# Variants of a minibinder against glycine cleavage system H protein

The target was a bacterial glycine cleavage system H protein, the lipoyl carrier in glycine breakdown.

Target sequence: MDPAQLKYSASHEWVAVEGETATLGISAFAVKQLTDLVYIELPAVGTQIKTGEPFGEVESVKAVSDLYAPVDGEVLEVNESLQDNLGVLSDDSFGEGWMLKIKLQDPSQVDSLMGQEAYKQHCATG

The 65-residue starting binder: YMSPANQRQYRRLDRKLKRVVAEQRRLRREARAAGGPSRSLRAKLDRAMIREQIYLNMMRELEAQ

The two are predicted to dock like this:
């Protein structure tokens, strides 16, 4: 996926929109900040996620961090292979490092997220 | 002595600790039934043991606050 065409939340989740569905993950910047990842906990298919609320967790050697829903939706698909290959989160953050595919409840929510340039500025200040 | 925020994190880590210990017990039973652990099962056990130590370290740090 082209990072320049993605949308981003302040908590570093990315969104790739395809019609009424979206793919979610976390950015390379977020993975770098987390360091040595050891576990990920993702919701089951059918779960309703709500913007600003945790949808899962990622664990590093130093911390347990929440993953926050950037938009409302229903989980259609979960990347179950991540547990056995967490390295793809750093190696291909915007491709094979995807976490969820969701059905968007309100696609217009994506319009209030940051584009790449705004997101780069967000990372530079914080 | 812990702040309310640290108490919440401690409880979160305690739940994770109990789950990963239970996971280790299941994996060890599976290994015994199979006549010993496969490479895949051994890797899962190793990762679960690392997670246990990480949670214990984090909990100790919260207690030291």

The target's site lay mostly on strands, which presented acidic E41, E57, E59 and D66 alongside V38, Y39, S60, A63 and V64. A loop added V61 and K62, and a helix added Q83.

All structures and changes in binding described here were computed, not measured. Each trial mutated the baseline, meaning the best binder so far, beginning with the starting design.

## Trial 1

Under R12->M + K16->A, predicted affinity fell sharply. On the binder's first helix, R12 had formed salt bridges with target E57 and D66, and K16 with target E41, E57 and E59. Both had rested against target V64. The variant could not be placed reliably, plausibly because neutral side chains left this acidic patch without its partners.

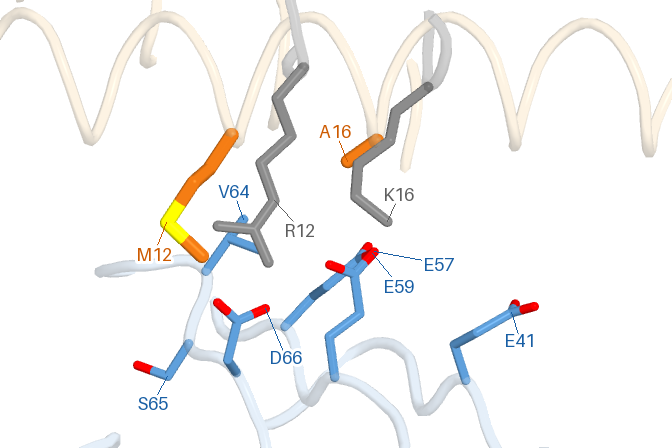
R12->M + K16->A near target E41, E57, E59 and D66, with old side chains gray, new ones orange and target residues blue. Dashes in these pictures mark polar contacts in a single prediction; the description keeps to bonds found in a majority of the models.

## Trial 2

Should the binder carry K16->V + I54->W, its affinity was expected to drop steeply. I54, on the binder's second helix, had nestled against target V38 and V61. No dependable pose emerged. Valine cannot replace lysine's salt bridges, and tryptophan may have been too bulky, but their effects were not separated.

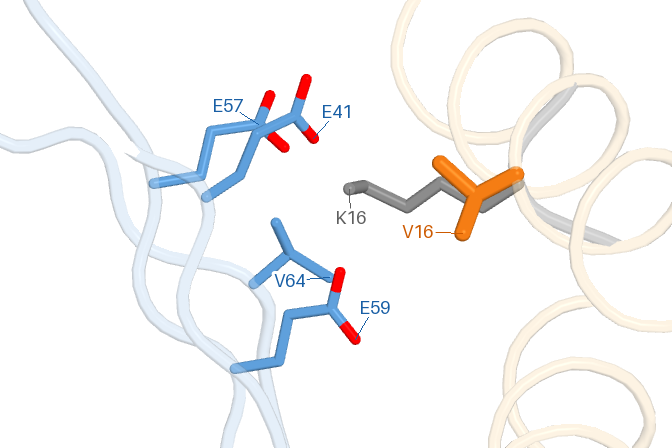
K16->V, laid onto the baseline pose, near target E41, E57 and E59.

## Trial 3

In our computational screen, A48->L + R51->K was predicted to weaken binding greatly. On the binder's second helix, A48 had made no stable target contact, whereas R51 had lain against target Y39 and paired with target E59. The new pose was uncertain. Lysine kept the charge but lacked arginine's flat guanidinium group, which may have mattered, although the larger leucine could also have been responsible.

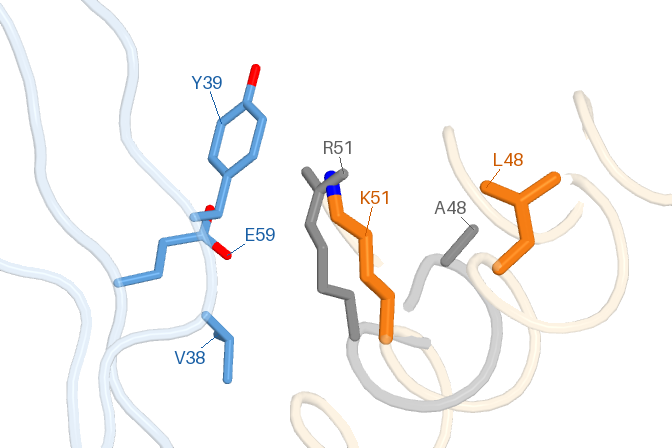
A48->L + R51->K with target V38, Y39 and E59.

## Trial 4

Carrying R12->M + R19->Q, the modelled complex appeared less stable than the baseline. Binder R19, on the first helix, had only grazed target E41, so losing the salt bridges of binder R12 seemed the likelier cause. The variant's placement was too uncertain to confirm this.

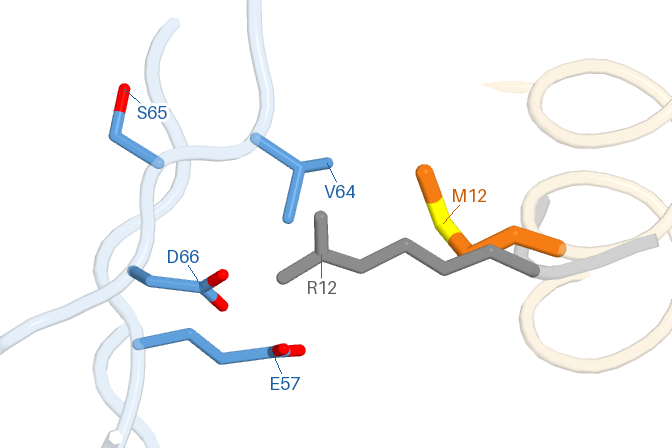
R12->M with target E57, V64 and D66.

## Trial 5

Under R51->E + I54->E, computed affinity went down steeply. No binding mode was well defined. In the baseline arrangement, one new carboxylate would have faced target E59 and the other nonpolar target V38 and V61, suggesting both repulsion and costly burial of charge.

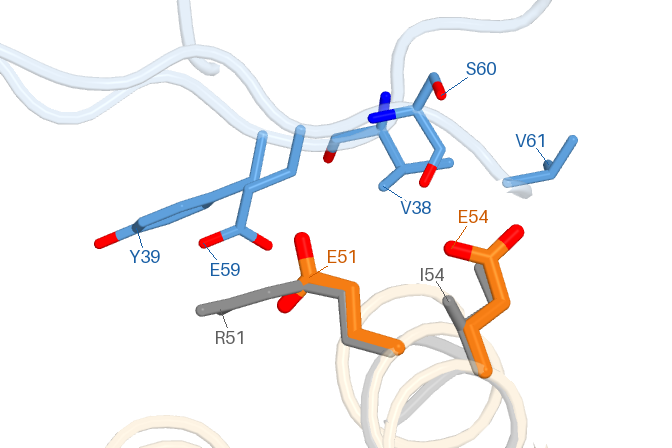
R51->E + I54->E, laid onto the baseline pose, near target V38, Y39, E59 and V61.

## Trial 6

Should the binder carry R51->F, a large fall in affinity was expected. The variant lacked a reliable pose. This single mutation isolated position 51, where an aromatic ring apparently could not replace arginine's combination of packing against target Y39 and positive charge near target E59.

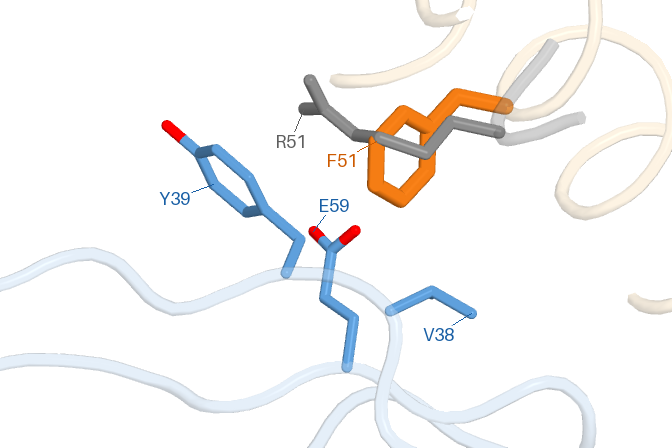
R51->F with target V38, Y39 and E59.

## Trial 7

In our screen, R12->A + Y55->F was predicted to weaken binding. Y55, on the binder's second helix, had both leaned on and hydrogen-bonded to target E59. The mutations removed its hydroxyl along with the charge at binder position 12. With the new pose unresolved, neither loss could be singled out.

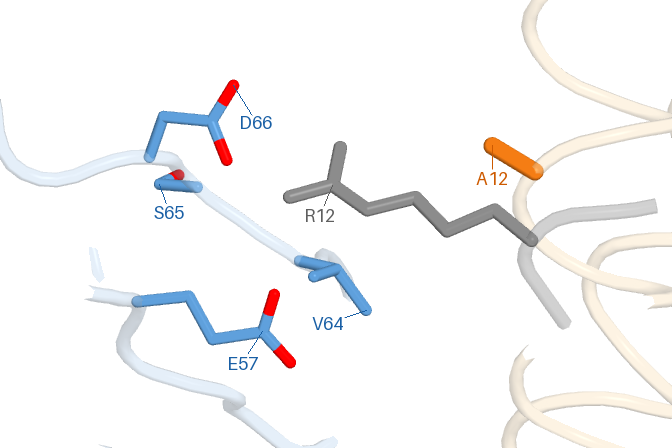
R12->A with target E57, V64 and D66.

## Trial 8

Carrying R51->P, the computed complex appeared far less stable than the baseline. Its geometry was uncertain. Proline removed the arginine that met target Y39 and E59 and, having no backbone amide hydrogen, may also have distorted the binder's second helix.

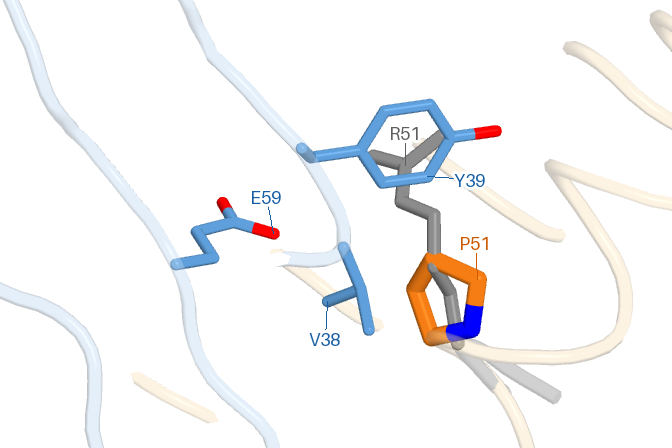
R51->P with target V38, Y39 and E59.

## Trial 9

Under S40->K + R47->N, predicted affinity went up, and both mutations entered the baseline. On the binder's second helix, position 40 had no lasting target contact before or after. Position 47 exchanged a salt bridge with target D84 for a hydrogen bond to the backbone of target V38. Meanwhile, binder R12 lost its packing against target V64, and binder R51 its salt bridge with target E59. A short amide meeting the backbone may have outweighed these losses, although neither mutation was tested alone.

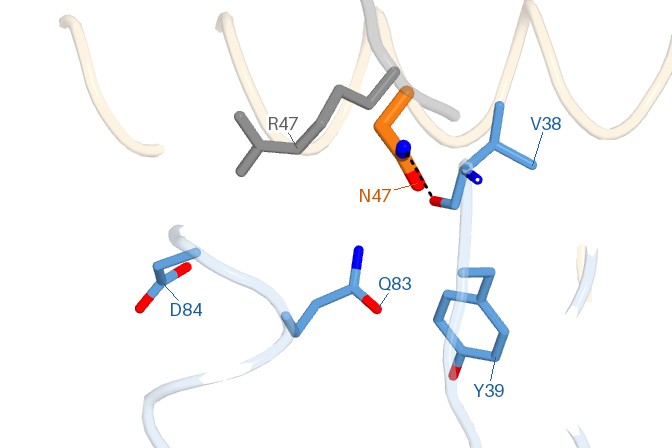
R47->N with target V38, Y39, Q83 and D84.

## Trial 10

Should the binder carry K16->R + I54->N, its affinity was expected to fall below the new baseline. Binder R16 kept the salt bridge to target E57 but lost lysine's contacts with target E41, E59 and V64, suggesting that charge alone did not ensure a fit. The polar binder N54 still touched target V61, but not V38.

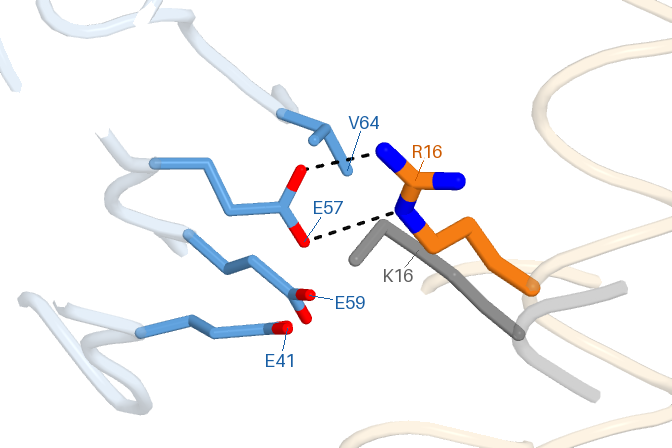
K16->R with target E41, E57, E59 and V64.

## Trial 11

In the screen, R51->E was predicted to weaken binding severely. In this baseline, binder R51 had rested on target V38 and Y39 without a salt bridge. The variant could not be positioned with confidence. Glutamate probably gave up that packing while bringing negative charge toward an acidic surface.

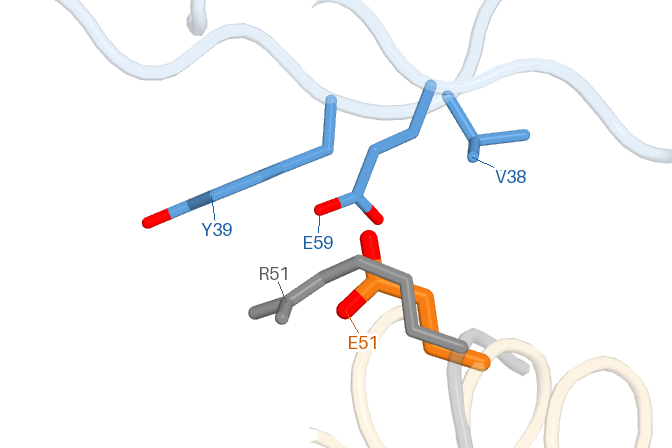
R51->E, laid onto the baseline pose, near target V38, Y39 and E59.

## Trial 12

Carrying I54->N + Y55->E, the modelled complex appeared less stable than the baseline. Binder N54 again kept target V61 and lost V38. Binder E55 still lay against target E59, but tyrosine's hydrogen bond gave way to a close, presumably repulsive, approach of like charges.

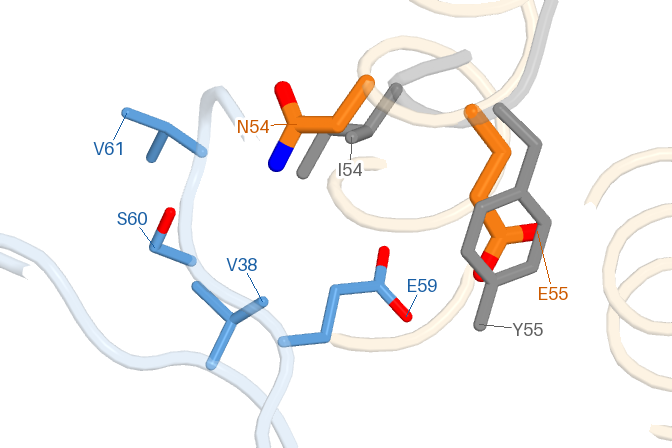
I54->N + Y55->E with target V38, E59 and V61.

## Trial 13

Under R12->N, computed affinity went down. Arginine's salt bridges with target E57 and D66 were reduced to a glancing contact with E57. Asparagine is short and neutral, so this single mutation suggested that the position needed reach, positive charge or both.

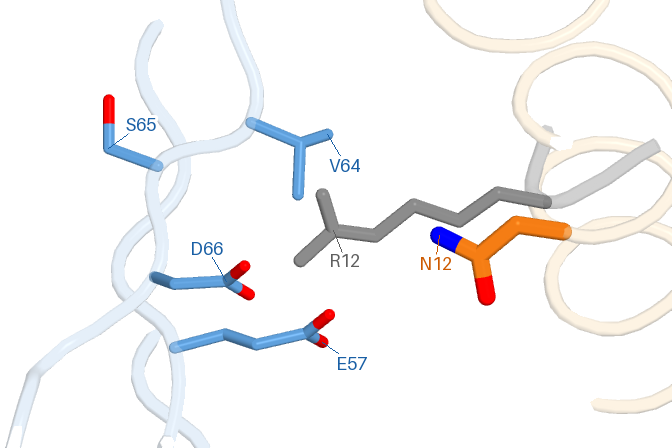
R12->N with target E57, V64 and D66.

## Trial 14

Should the binder carry N47->L, its affinity was expected to hold about steady, and the baseline kept N47. Leucine replaced the hydrogen bond to the target V38 backbone with packing against target Y39, while binder R51 regained its salt bridge with target E59. These changes apparently offset one another.

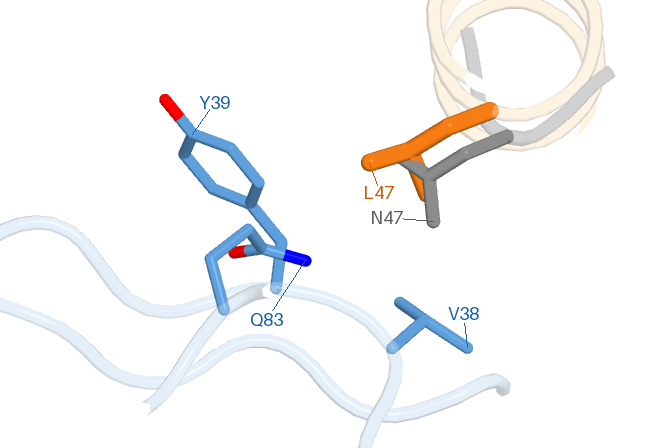
N47->L with target V38, Y39 and Q83.

## Trial 15

In our screen, R51->Y was predicted to weaken binding greatly. No trustworthy pose showed what replaced arginine's contacts with target V38 and Y39. As with phenylalanine, a rigid, neutral ring seemed a poor substitute for a long, flexible cation.

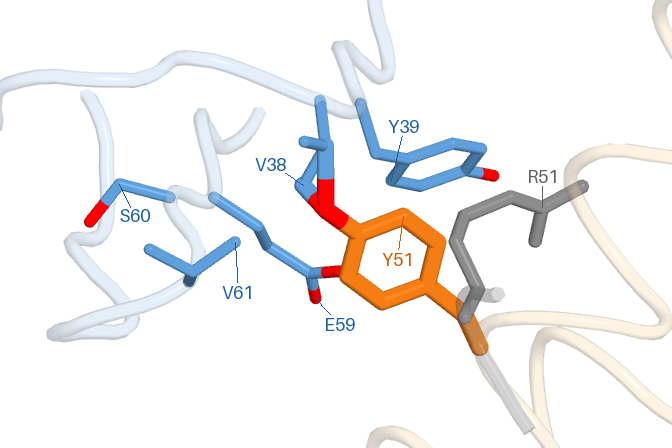
R51->Y with target V38, Y39, E59 and V61.

## Trial 16

Carrying Q9->M + Y55->F, the modelled complex appeared more stable than the baseline, and both mutations were carried forward. On the binder's first helix, Q9 had made no persistent contact, whereas M9 brushed target V64. Binder F55 stayed against target E59 without the hydrogen bond. Binder R51 recovered its salt bridge with target E59, while binder R19 lost one with target E41.

The gain could not be assigned to either mutation. The hydroxyl nevertheless seemed dispensable here, pointing to R12->A as the likelier liability in trial 7.

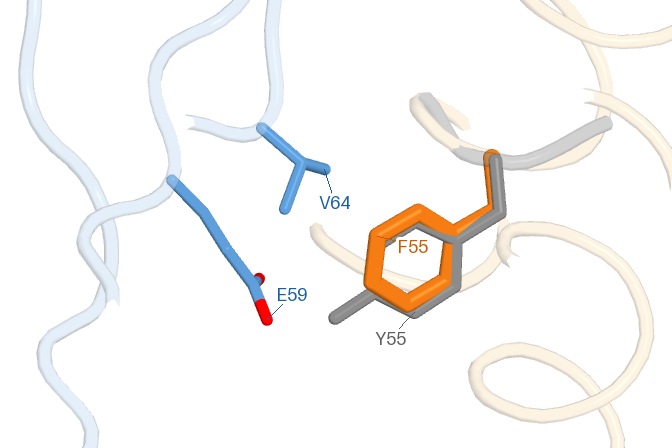
Y55->F with target E59 and V64.

## Trial 17

Under R51->Q + I54->V, predicted affinity fell far below the new baseline. The pose was poorly defined. Glutamine could not sustain the salt bridge with target E59, whereas valine only trimmed the side chain facing target V38 and V61. Earlier single mutations made the missing arginine the likelier cause.

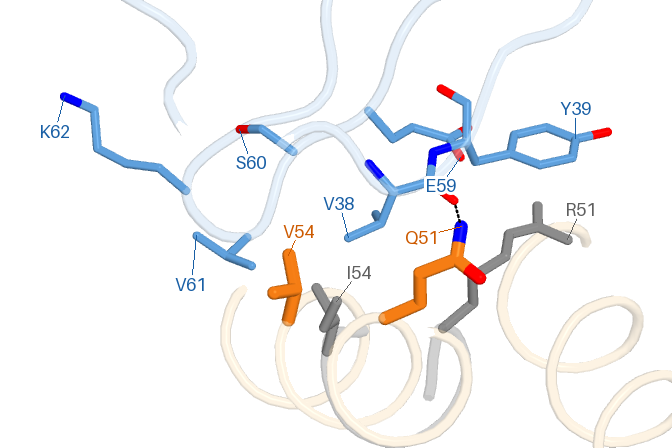
R51->Q + I54->V with target V38, Y39, E59 and V61.

## Trial 18

Should the binder carry R12->E + F55->S, its affinity was expected to fall sharply. No reliable arrangement was found. Glutamate would probably repel target E57 and D66, arginine's former partners, and serine lacked the ring that had lain against target E59.

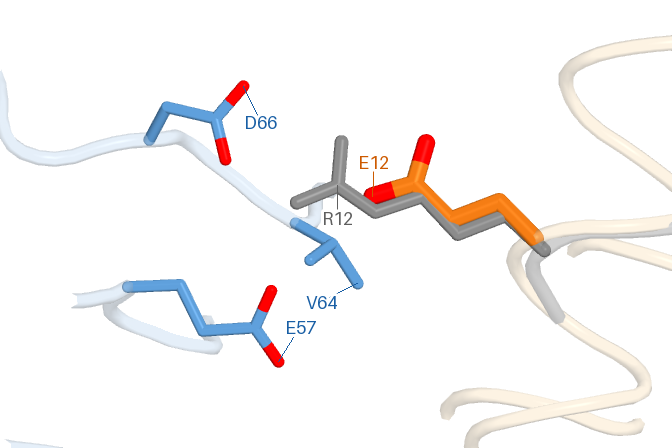
R12->E, laid onto the baseline pose, near target E57, V64 and D66.

## Trial 19

In our screen, I54->A was predicted to strengthen binding, and the mutation was retained. Alanine kept the contact with target V61 and gave up that with target V38. The contacts did not explain the gain, though a small, helix-favoring residue may have fitted more easily beside the target's loop.

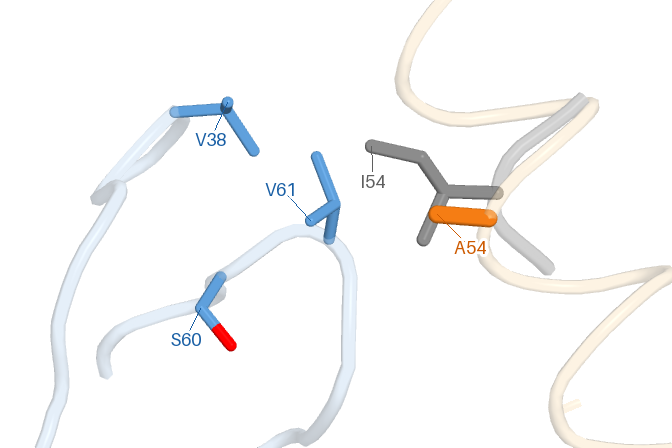
I54->A with target V38, S60 and V61.

## Overall design and target preferences

The best design carried Q9->M + S40->K + R47->N + I54->A + Y55->F. It had a confidently modelled interface and was predicted to bind far better than the start.

Final sequence: YMSPANQRMYRRLDRKLKRVVAEQRRLRREARAAGGPSRKLRAKLDNAMIREQAFLNMMRELEAQ

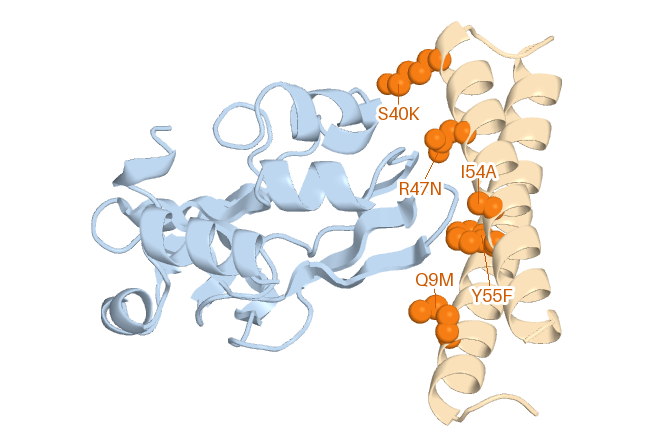
The final complex, with the target pale blue, the binder pale orange and side chains that differ from the start as orange spheres.

The predictions favored long, positive side chains facing the target's acidic strands: binder R12 against target E57 and D66, binder K16 against target E57, E59 and V64, and binder R51 against target Y39 and E59. Every variant lacking R51 fared far worse. The case for K16 was less direct, since it was never mutated alone.

Around these charges, the predictions favored neutral binder residues. Position 47 accepted either asparagine bonding to the target V38 backbone or leucine against target Y39. Position 54 did best with a small alanine beside target V61, and position 55 with an aromatic ring against target E59. Binder M58 rested on target K62 and A63 but was never varied.

The predictions argued against neutralizing or reversing the charges at binder positions 12, 16 and 51, and against aromatic residues or proline at 51. On the evidence of paired mutations only, they also disfavored very bulky or polar residues at 54 and loss of the ring at 55.